# Design review: a nanobody against BetI

The target is BetI, a helix-turn-helix transcriptional regulator from Caulobacterales, and the sequence used may be one domain of it.

Target sequence: MDLMNEDHPEAKAPGRQRDRVARGQTIVAAAKDILSESGFADFGINSIARRAGCDKQLIYRYFDGLEGLADVIGTDIADELSAELEGFTRQEAPKTYAAWVERLAVGLLALFRSNRIIQKIAAWELASPSSLTAIMAAARAKRLNAWMVGLRGTLKPPEGLDTGALNAIIIGAVQHLAMSASAFQSQAGMQLETEADWQRAEAALLHIVRQTYGATDAS

The site is largely helical and rich in charged residues. The binder is a 126-residue nanobody (VHH).

Starting design: QVQLQESGGGLVQAGGSLTLSCAVSGLTFSIYAMGWFRQAPGKEREFVAAISFDGDKTYYTDSVKGRFTISRDNAKNTVFLQMNSLKPEDTAVYYCAAPKLWIKGLLDYTDAYDYWGQGTQVTVSS

A model of the two together, with the target as the first chain:
């Protein structure tokens, strides 16, 4: 079966360049589907190539193998999440750091809730640590941080707070709520099935964020 | 409205140097990788160099390795191409561009790039 040989000499023609780029994107999508369905156990060169309908040598050529592909997947997931967050900030730019964190916390809760791929991948990364899961998680975190710094602009965190640690706790809580809802439709006795359930979780999250970052405001 | 605007081109003698700049607006520059391409008259647009969003990774086409350096300043939303030891075959219109994803094996394909500048002319006289 040679229908997947994208390195043929004609591959550099203008129409063939578009096909090669689309093939690279298809490989990323196929790998993400495998991860969401079967986790890292089926995350291999042969299975990804079969799912993508391509020659396995394209994975080596395009990505330098599974490690390069894991890096791209982590970045791609971060970009999907961040594009939705950018939409939130475009509506009305936050004027304070506290308002910015409130906006991000709500946005992240909604995005982790709705994104089944990140829910599954995050669960697998925690359950089966490996060099591949470490690369993917690090790429995602690095890329999300770059997005958040860019979206924050000139807003400065308040003095006297370890905002790095506080934000890590908030993100961990949001991510875990989404994973628990996906697995069990609940967390610690709180149901997470209906829209009202999630509105309850959102209200609690906002309360925590406001008490953490808004303690010095005049409200 | 994304805008990529190149500057710094001009006429230079062989063996000389130029620094190209590309100012970027209308997108979150700190998350975009950047690339430089060039197009000589009558030829296809070809890859020159690329730099990752954080500057940690750079790639060059073989003909410019050791002579050209790509760099970026995320505080100024600007990517640079330092061109040293210029040769007449470096004469081209130089374009900056931004890809959607950093896929190493696809960086030299123009279709991997979503945003393009209008180009700046570099002419190297012999």
């Amino acid at each position: 079966m040679d229908l997947m040989n994208e390195d043929h000499p004609e591959a550099k023609a203008p129409g063939r360049q578009r096909d090669r780029v689309a093939r690279g994107q298809t490989i990323v999508a196929a790998a993400k589907d495998i991860l969401s369905e079967s986790g890292f156990a089926d995350f291999g060169i042969n299975s990804i190539a079969r799912r993508a309908g391509c020659d396995k040598q394209l994975i080596y050529r395009y990505f330098d193998g599974l490690e390069g592909l894991a890096d791209v997947i982590g970045t791609d997931i971060a970009d999907e999440l961040s594009a939705e967050l950018e939409g939130f900030t475009r509506q009305e730019a936050p004027k304070t750091y506290a308002a910015w964190v409130e906006r991000l916390a709500v946005g992240l809760l909604a995005l982790f809730r709705s994104n089944r791929i990140i829910q599954k991948i995050a669960a697998w990364e925690l359950a089966s640590p490996s060099s591949l899961t470490a690369i993917m998680a690090a790429a995602r975190a690095k890329r999300l941080n770059a997005w958040m710094v860019g979206l924050r602009g000139t807003l400065k965190p308040p003095e006297g707070l370890d905002t790095g640690a506080l934000n890590a706790i908030i993100i961990g809580a949001v991510q875990h709520l989404a994973m628990s809802a996906s697995a069990f439709q609940s967390q610690a006795g709180m149901q997470l099935e209906t829209e009202a359930d999630w509105q309850r979780a959102e209200a609690a999250l906002l309360h925590i964020v406001r008490q953490t970052y808004g303690a010095t405001d005049a409200s | 409205q994304v805008q990529l605007q190149e500057s710094g081109g001009g006429l230079v003698q062989a063996g000389g140097s130029l620094t190209l700049s590309c100012a970027v607006s209308g997108l979150t520059f700190s998350i975009y990788a950047m690339g430089w391409f060039r197009q000589a008259p009558g030829k296809e647009r070809e890859f020159v160099a690329a730099i990752s969003f954080d500057g940690d990774k750079t790639y060059y086409t073989d003909s410019v390795k050791g002579r050209f350096t790509i760099s970026r300043d995320n505080a100024k939303n600007t990517v640079f191409l330092q061109m040293n030891s210029l040769k007449p075959e470096d004469t081209a219109v130089y374009y900056c561009a931004a890809p959607k994803l950093w896929i190493k094996g696809l960086l030299d394909y123009t279709d991997a790039y979503d945003y393009w500048g209008q180009g700046t002319q570099v002419t190297v006289s012999s």

Both chains are numbered sequentially, without an antibody scheme. The binder's CDR1 and CDR2 loops meet the target around K142, R143 and A146, with one contact to D71. CDR3 reaches target residues Q17 to V21, Y62 to D64, V72 and D76.

All structures and binding effects here are computed, and none is measured. Each step is compared with the reference, the best design so far. Mutated residues belong to the binder, and their contact partners to the target.

## 1. D56W, K57N

Both CDR2 residues form salt bridges, D56 with target K142 and K57 with target D71. The variant is much less likely to bind, by the model, and has no reliable pose. Neutral side chains cannot keep either charge pair, which probably explains the loss.

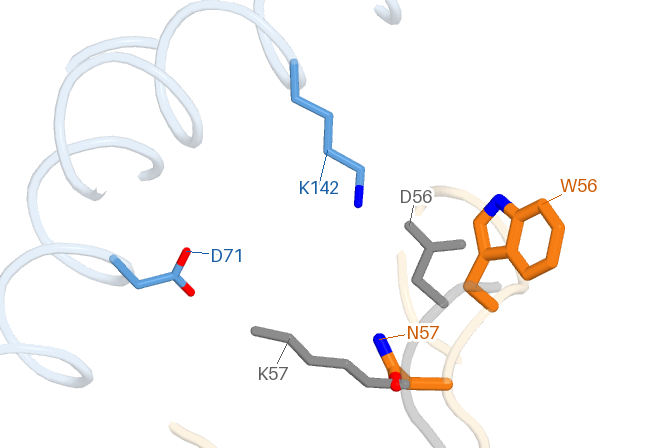
D56W and K57N with target D71 and K142, showing old side chains in gray, new ones in orange and target residues in blue. Throughout, dashed lines are the polar contacts of just the one model drawn; the text counts only contacts that most of the models share.

## 2. D54G, L101Y, L106V

D54 also pairs with K142, while L101 lies against D76 and L106 against R20 and Y62. Predicted affinity falls steeply, and the model cannot place the binder with confidence. Glycine removes a charge and valine shortens a packing side chain, but any of the mutations could be responsible.

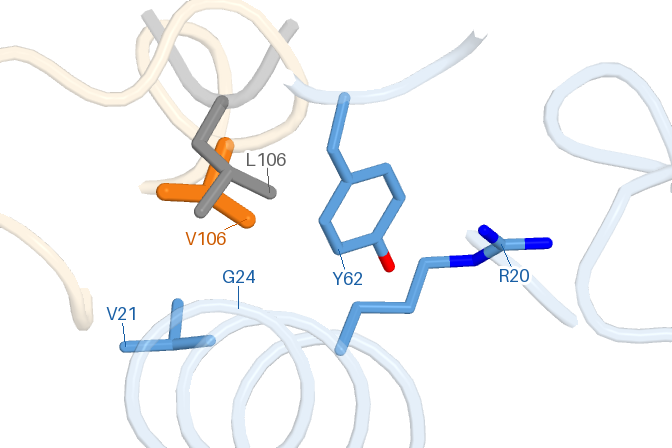
L106V with target R20, V21, G24 and Y62.

## 3. Y109R, T110V, A112K

Y109 rests on Q17 and R20 and hydrogen-bonds to R20. T110 hydrogen-bonds to Q17, and A112 grazes V21. The result is a large drop in predicted affinity, with no dependable pose. Placing new positive charges beside the target's R18 and R20 may cause repulsion.

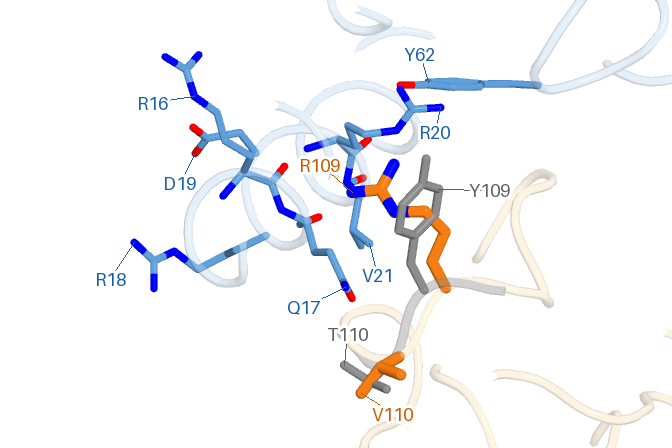
Y109R and T110V, overlaid on the reference pose, with target residues R16 to V21 and Y62.

## 4. T28R, G105E, L106G

T28 only brushes E86, W147 and G150. G105 forms a backbone-to-backbone hydrogen bond with Y62, and L106 sits on R20 and Y62. By the model, binding becomes far less likely, and the pose is unresolved. Adding a side chain at 105 while removing one at 106 plausibly disturbs the loop's fit around Y62.

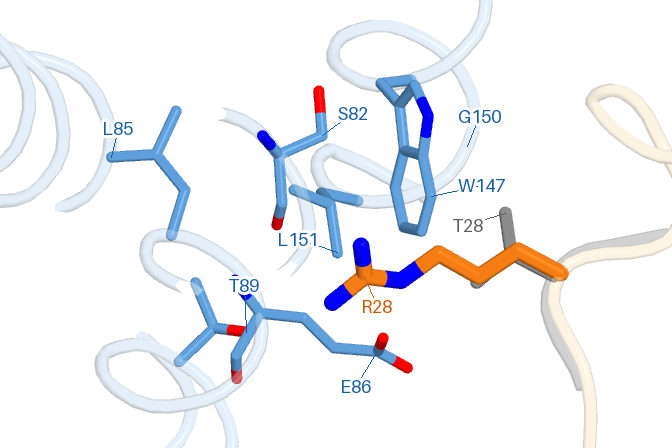
T28R, overlaid on the reference pose, near target E86, W147 and G150.

## 5. S30G, I103V, D111T

S30 hydrogen-bonds to the backbone of A146, and I103 nestles against Y62, F63 and V72. D111 touches Q17, R18 and V21 and hydrogen-bonds to the R18 backbone. Predicted affinity falls sharply, leaving no trustworthy pose. The variant gives up a hydroxyl, some hydrophobic bulk and a negative charge, and their effects cannot be separated.

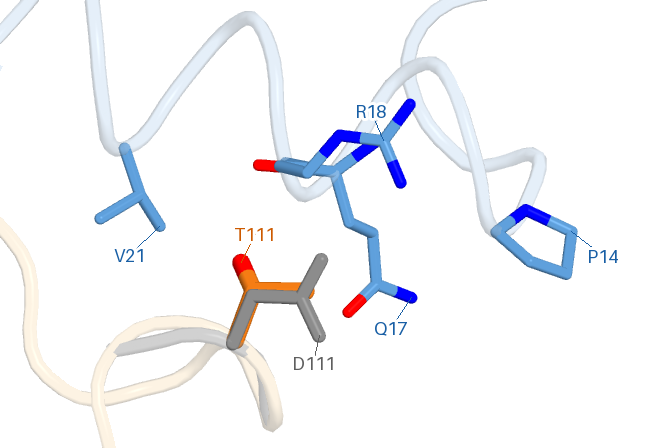
D111T, overlaid on the reference pose, with target P14, Q17, R18 and V21.

## 6. S30Q, D56Y, T110Y

Larger residues replace S30, which bonds to A146, D56, which pairs with K142, and T110, which bonds to Q17. This design is also much less likely to bind, by the model. With no settled pose to inspect, crowding and the missing charge at 56 are both possible causes.

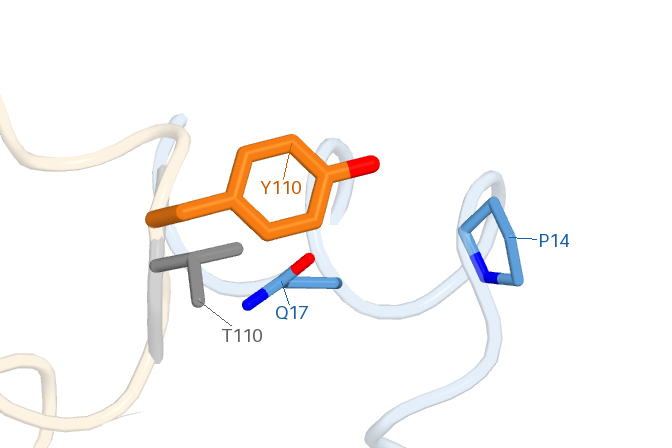
T110Y with target P14 and Q17.

## 7. D54Y, I103N, D111N

The mutations affect D54's salt bridge to K142, I103's contact with Y62, F63 and V72, and D111's contact around R18. Predicted affinity drops a long way, and no clear pose emerges. Two acids disappear from basic surroundings and a polar amide faces a hydrophobic patch, all plausible costs.

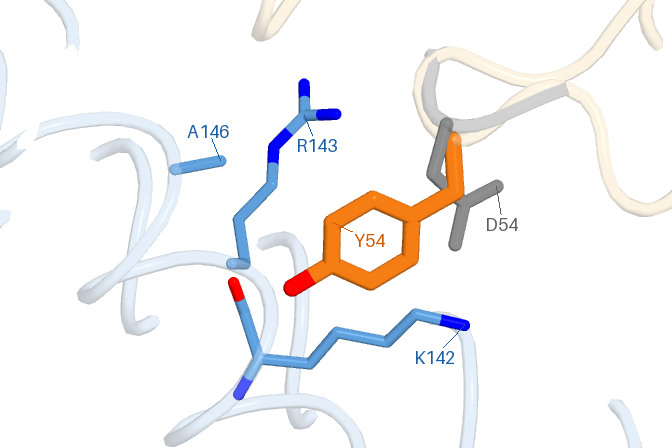
D54Y, overlaid on the reference pose, with target K142, R143 and A146.

## 8. I31E, D56Y, D111V

I31 contacts R143, A146 and W147, and its backbone hydrogen-bonds to R143. D56 pairs with K142, and D111 lies beside R18. The model finds binding far less likely and gives no firm pose. Losing the acids at 56 and 111 may be enough, so little can be concluded about glutamate at 31.

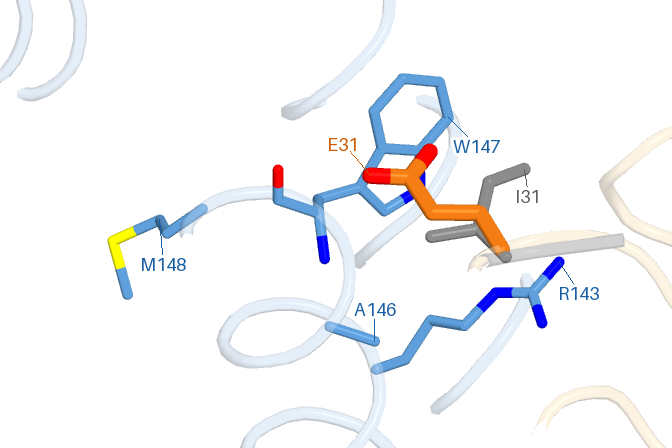
I31E, overlaid on the reference pose, with target R143, A146, W147 and M148.

## 9. I31K, K100R, D108I

I31 lies against R143, A146 and W147, K100 just reaches D79 and R143, and D108 has no persistent target contact. Predicted affinity rises, and this variant becomes the reference.

K31 keeps the backbone bond to R143 without isoleucine's packing, R100 grazes Q25, and I108 settles against target L3. Binder T110 loses its backbone bond to Q17. The new hydrophobic contact may help, as may added positive charge near the target's D79 and E86, but the contacts do not clearly explain the gain.

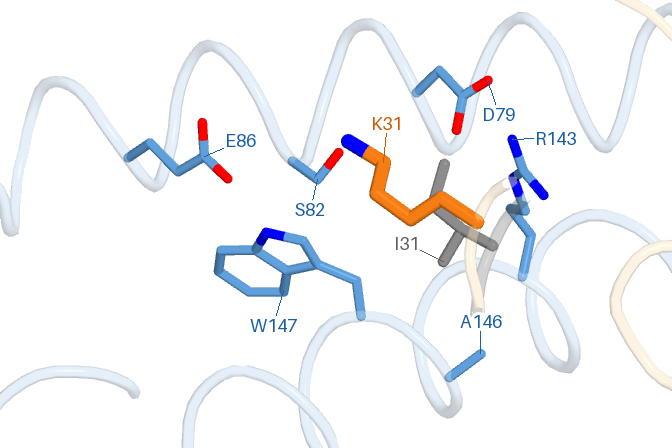
I31K with target D79, S82, E86, R143, A146 and W147.

## 10. Y32K, T110D, D111L

In the new reference, Y32 lightly touches R143 and T110 lightly touches Q17. D111 contacts Q17 and R18 and bonds to the R18 backbone. The variant is less likely to bind, by the model, and is set aside.

The binder adopts a different pose. K32 forms a salt bridge with D79, D110 remains marginal, and L111 packs against R18 and V21 without the hydrogen bond. The new salt bridge may not repay the altered pose and the loss of an acid at 111.

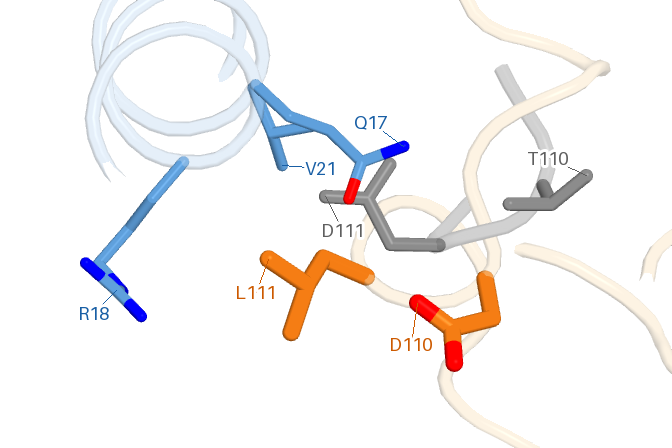
D111L and T110D with target Q17, R18 and V21.

## 11. Y59L, P99A, D111E

Y59 rests on target L3, P99 has no stable contact, and D111 sits against Q17 and R18, bonded to the R18 backbone. By the model, the variant is more likely to bind, so all three mutations carry forward into the reference.

Neither L59 nor A99 holds a target contact. E111 loses the hydrogen bond but extends its packing to V21 while staying acidic. Binder R100 gains salt bridges to D76 and D79 and a backbone hydrogen bond to R143. Removing the neighboring proline may free R100 to reach them, although P99A is not tested alone.

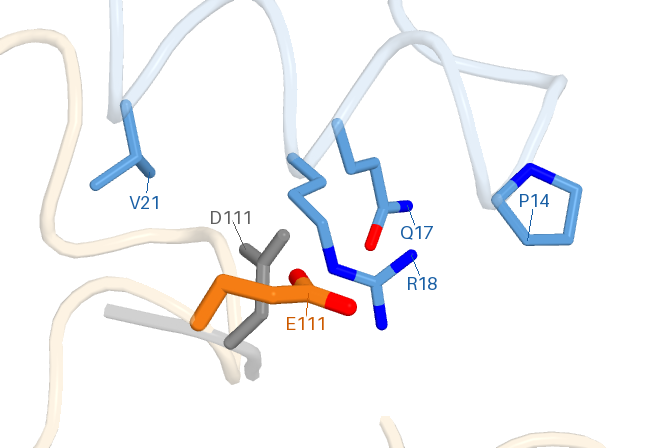
D111E with target P14, Q17, R18 and V21.

## 12. D56E, K104A, G105D

D56 pairs with K142, K104 pairs with D64, and G105 bonds to the Y62 backbone. Predicted affinity falls heavily, and the pose becomes uncertain. Position 56 keeps its charge, but the loop near target D64 loses a base and gains an acid, likely turning attraction into repulsion.

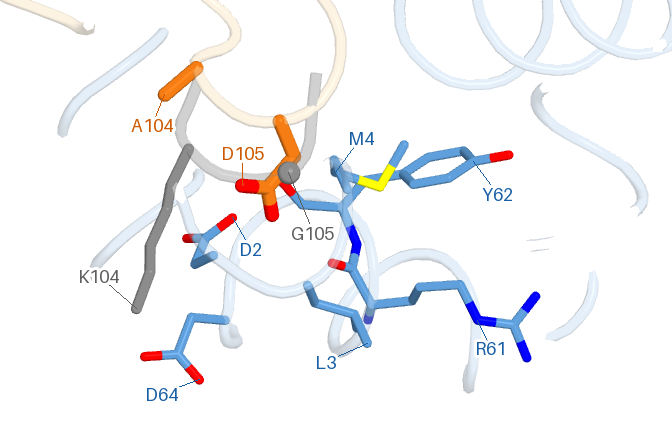
G105D and K104A near target R61, Y62 and D64.

## 13. D56N, R100W, Y109F

D56 pairs with K142, R100 bridges to D76 and D79 and bonds to R143, and Y109 contacts Q17 and hydrogen-bonds to R20. Binding is far less likely, by the model, with no credible pose. The lost salt bridges are the obvious suspects, so the value of the tyrosine hydroxyl remains open.

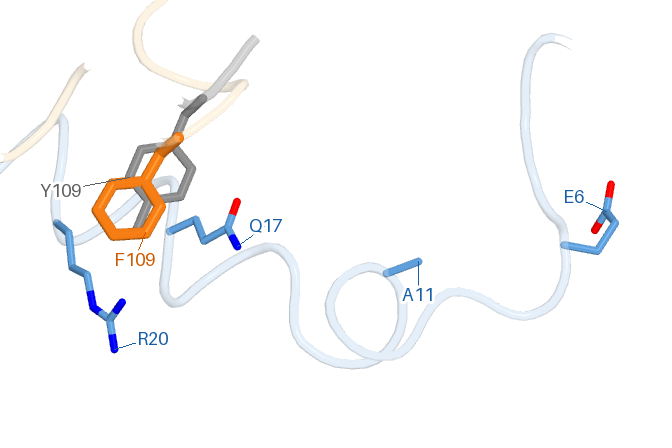
Y109F with target E6, A11, Q17 and R20.

## 14. S30D, D54G, G105A

S30 now only skims A146 and G150, while D54 pairs with K142 and G105 bonds to Y62. A large fall in predicted affinity follows, and the model settles on no pose. D54G again removes a partner of K142, and even a methyl group at 105 may hinder the close backbone approach to Y62.

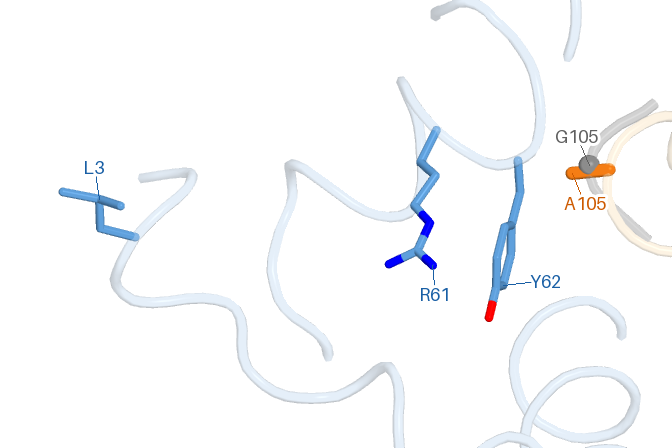
G105A with target L3, R61 and Y62.

## 15. K31T, F53W, L101Y

K31 now hydrogen-bonds to S82, contacts R143 and W147, and keeps its backbone bond to R143. F53 covers K142, R143 and A146, and L101 lies on T75 and D76. Predicted affinity falls, and the reference stands.

T31 retains only the R143 contacts, and W53 touches the same residues as phenylalanine. Y101 hydrogen-bonds to D76, while binder R100 loses its D76 salt bridge and its bond to R143. Tyrosine may compete with R100 for D76, and threonine may be too short to reach S82.

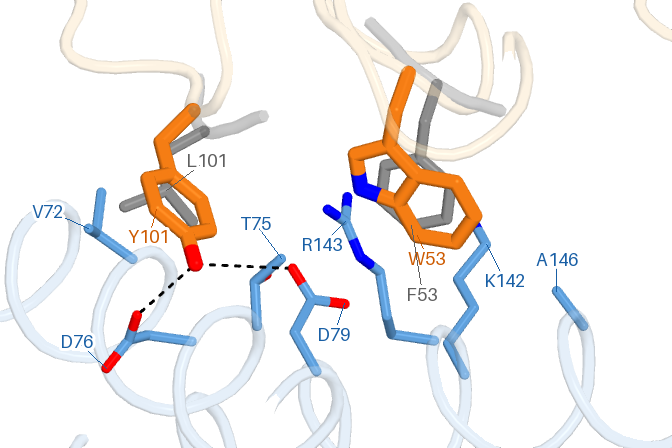
F53W and L101Y with target V72, T75, D76, D79, K142, R143 and A146.

## 16. F53W, A112L

F53 lies across K142, R143 and A146, and A112 makes only slight contact with V21. The design is more likely to bind, by the model, and becomes the reference.

W53 keeps the same partners, and L112 now packs against V21. Both offer more nonpolar surface, which probably improves the fit, though neither can take the credit alone. Tryptophan's presence here suggests that the loss in step 15 comes from K31T or L101Y.

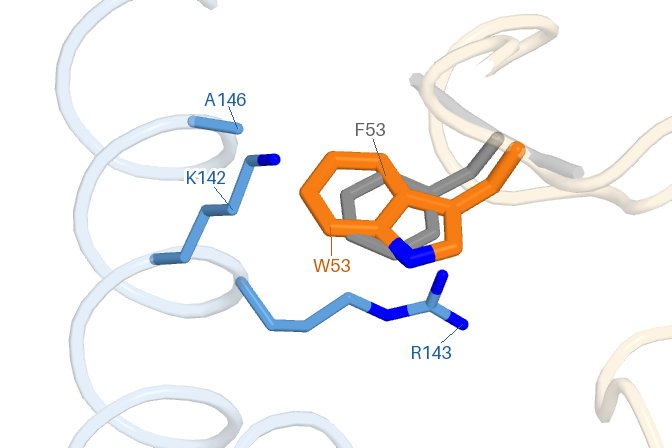
F53W with target K142, R143 and A146.

## The final design and what BetI favors

The best design is that of step 16, which carries I31K, F53W, Y59L, P99A, K100R, D108I, D111E and A112L. Its predicted affinity is far above the starting design's, and its modelled interface is confident.

Final design: QVQLQESGGGLVQAGGSLTLSCAVSGLTFSKYAMGWFRQAPGKEREFVAAISWDGDKTLYTDSVKGRFTISRDNAKNTVFLQMNSLKPEDTAVYYCAAARLWIKGLLIYTELYDYWGQGTQVTVSS

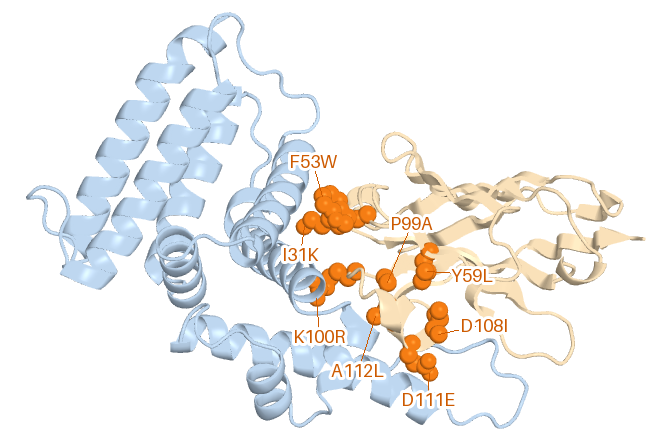
The final complex, with the target in pale blue, the binder in pale orange and the mutated side chains as orange spheres.

The predictions favor matching charges across the site. Binder D54 and D56 pair with target K142, K57 with D71, R100 with D76 and D79, and K104 with D64. Binder K31 adds hydrogen bonds to S82 and R143, and position 111 fares best with an acid beside R18.

They also favor close packing: a large aromatic at binder 53 over K142, R143 and A146, leucine at 101 against V72, T75 and D76, and isoleucine at 103 against Y62, F63 and V72. Binder L106 and Y109 flank target R20, L112 covers V21, and glycine at 105 keeps its backbone close to Y62.

The computed results argue against replacing D54 or D56, adding a side chain at 105, shrinking I103 or L106, making 111 neutral, or disrupting R100's salt bridges. Every step changes several residues at once, so these cautions reflect combinations rather than the proven cost of any single mutation.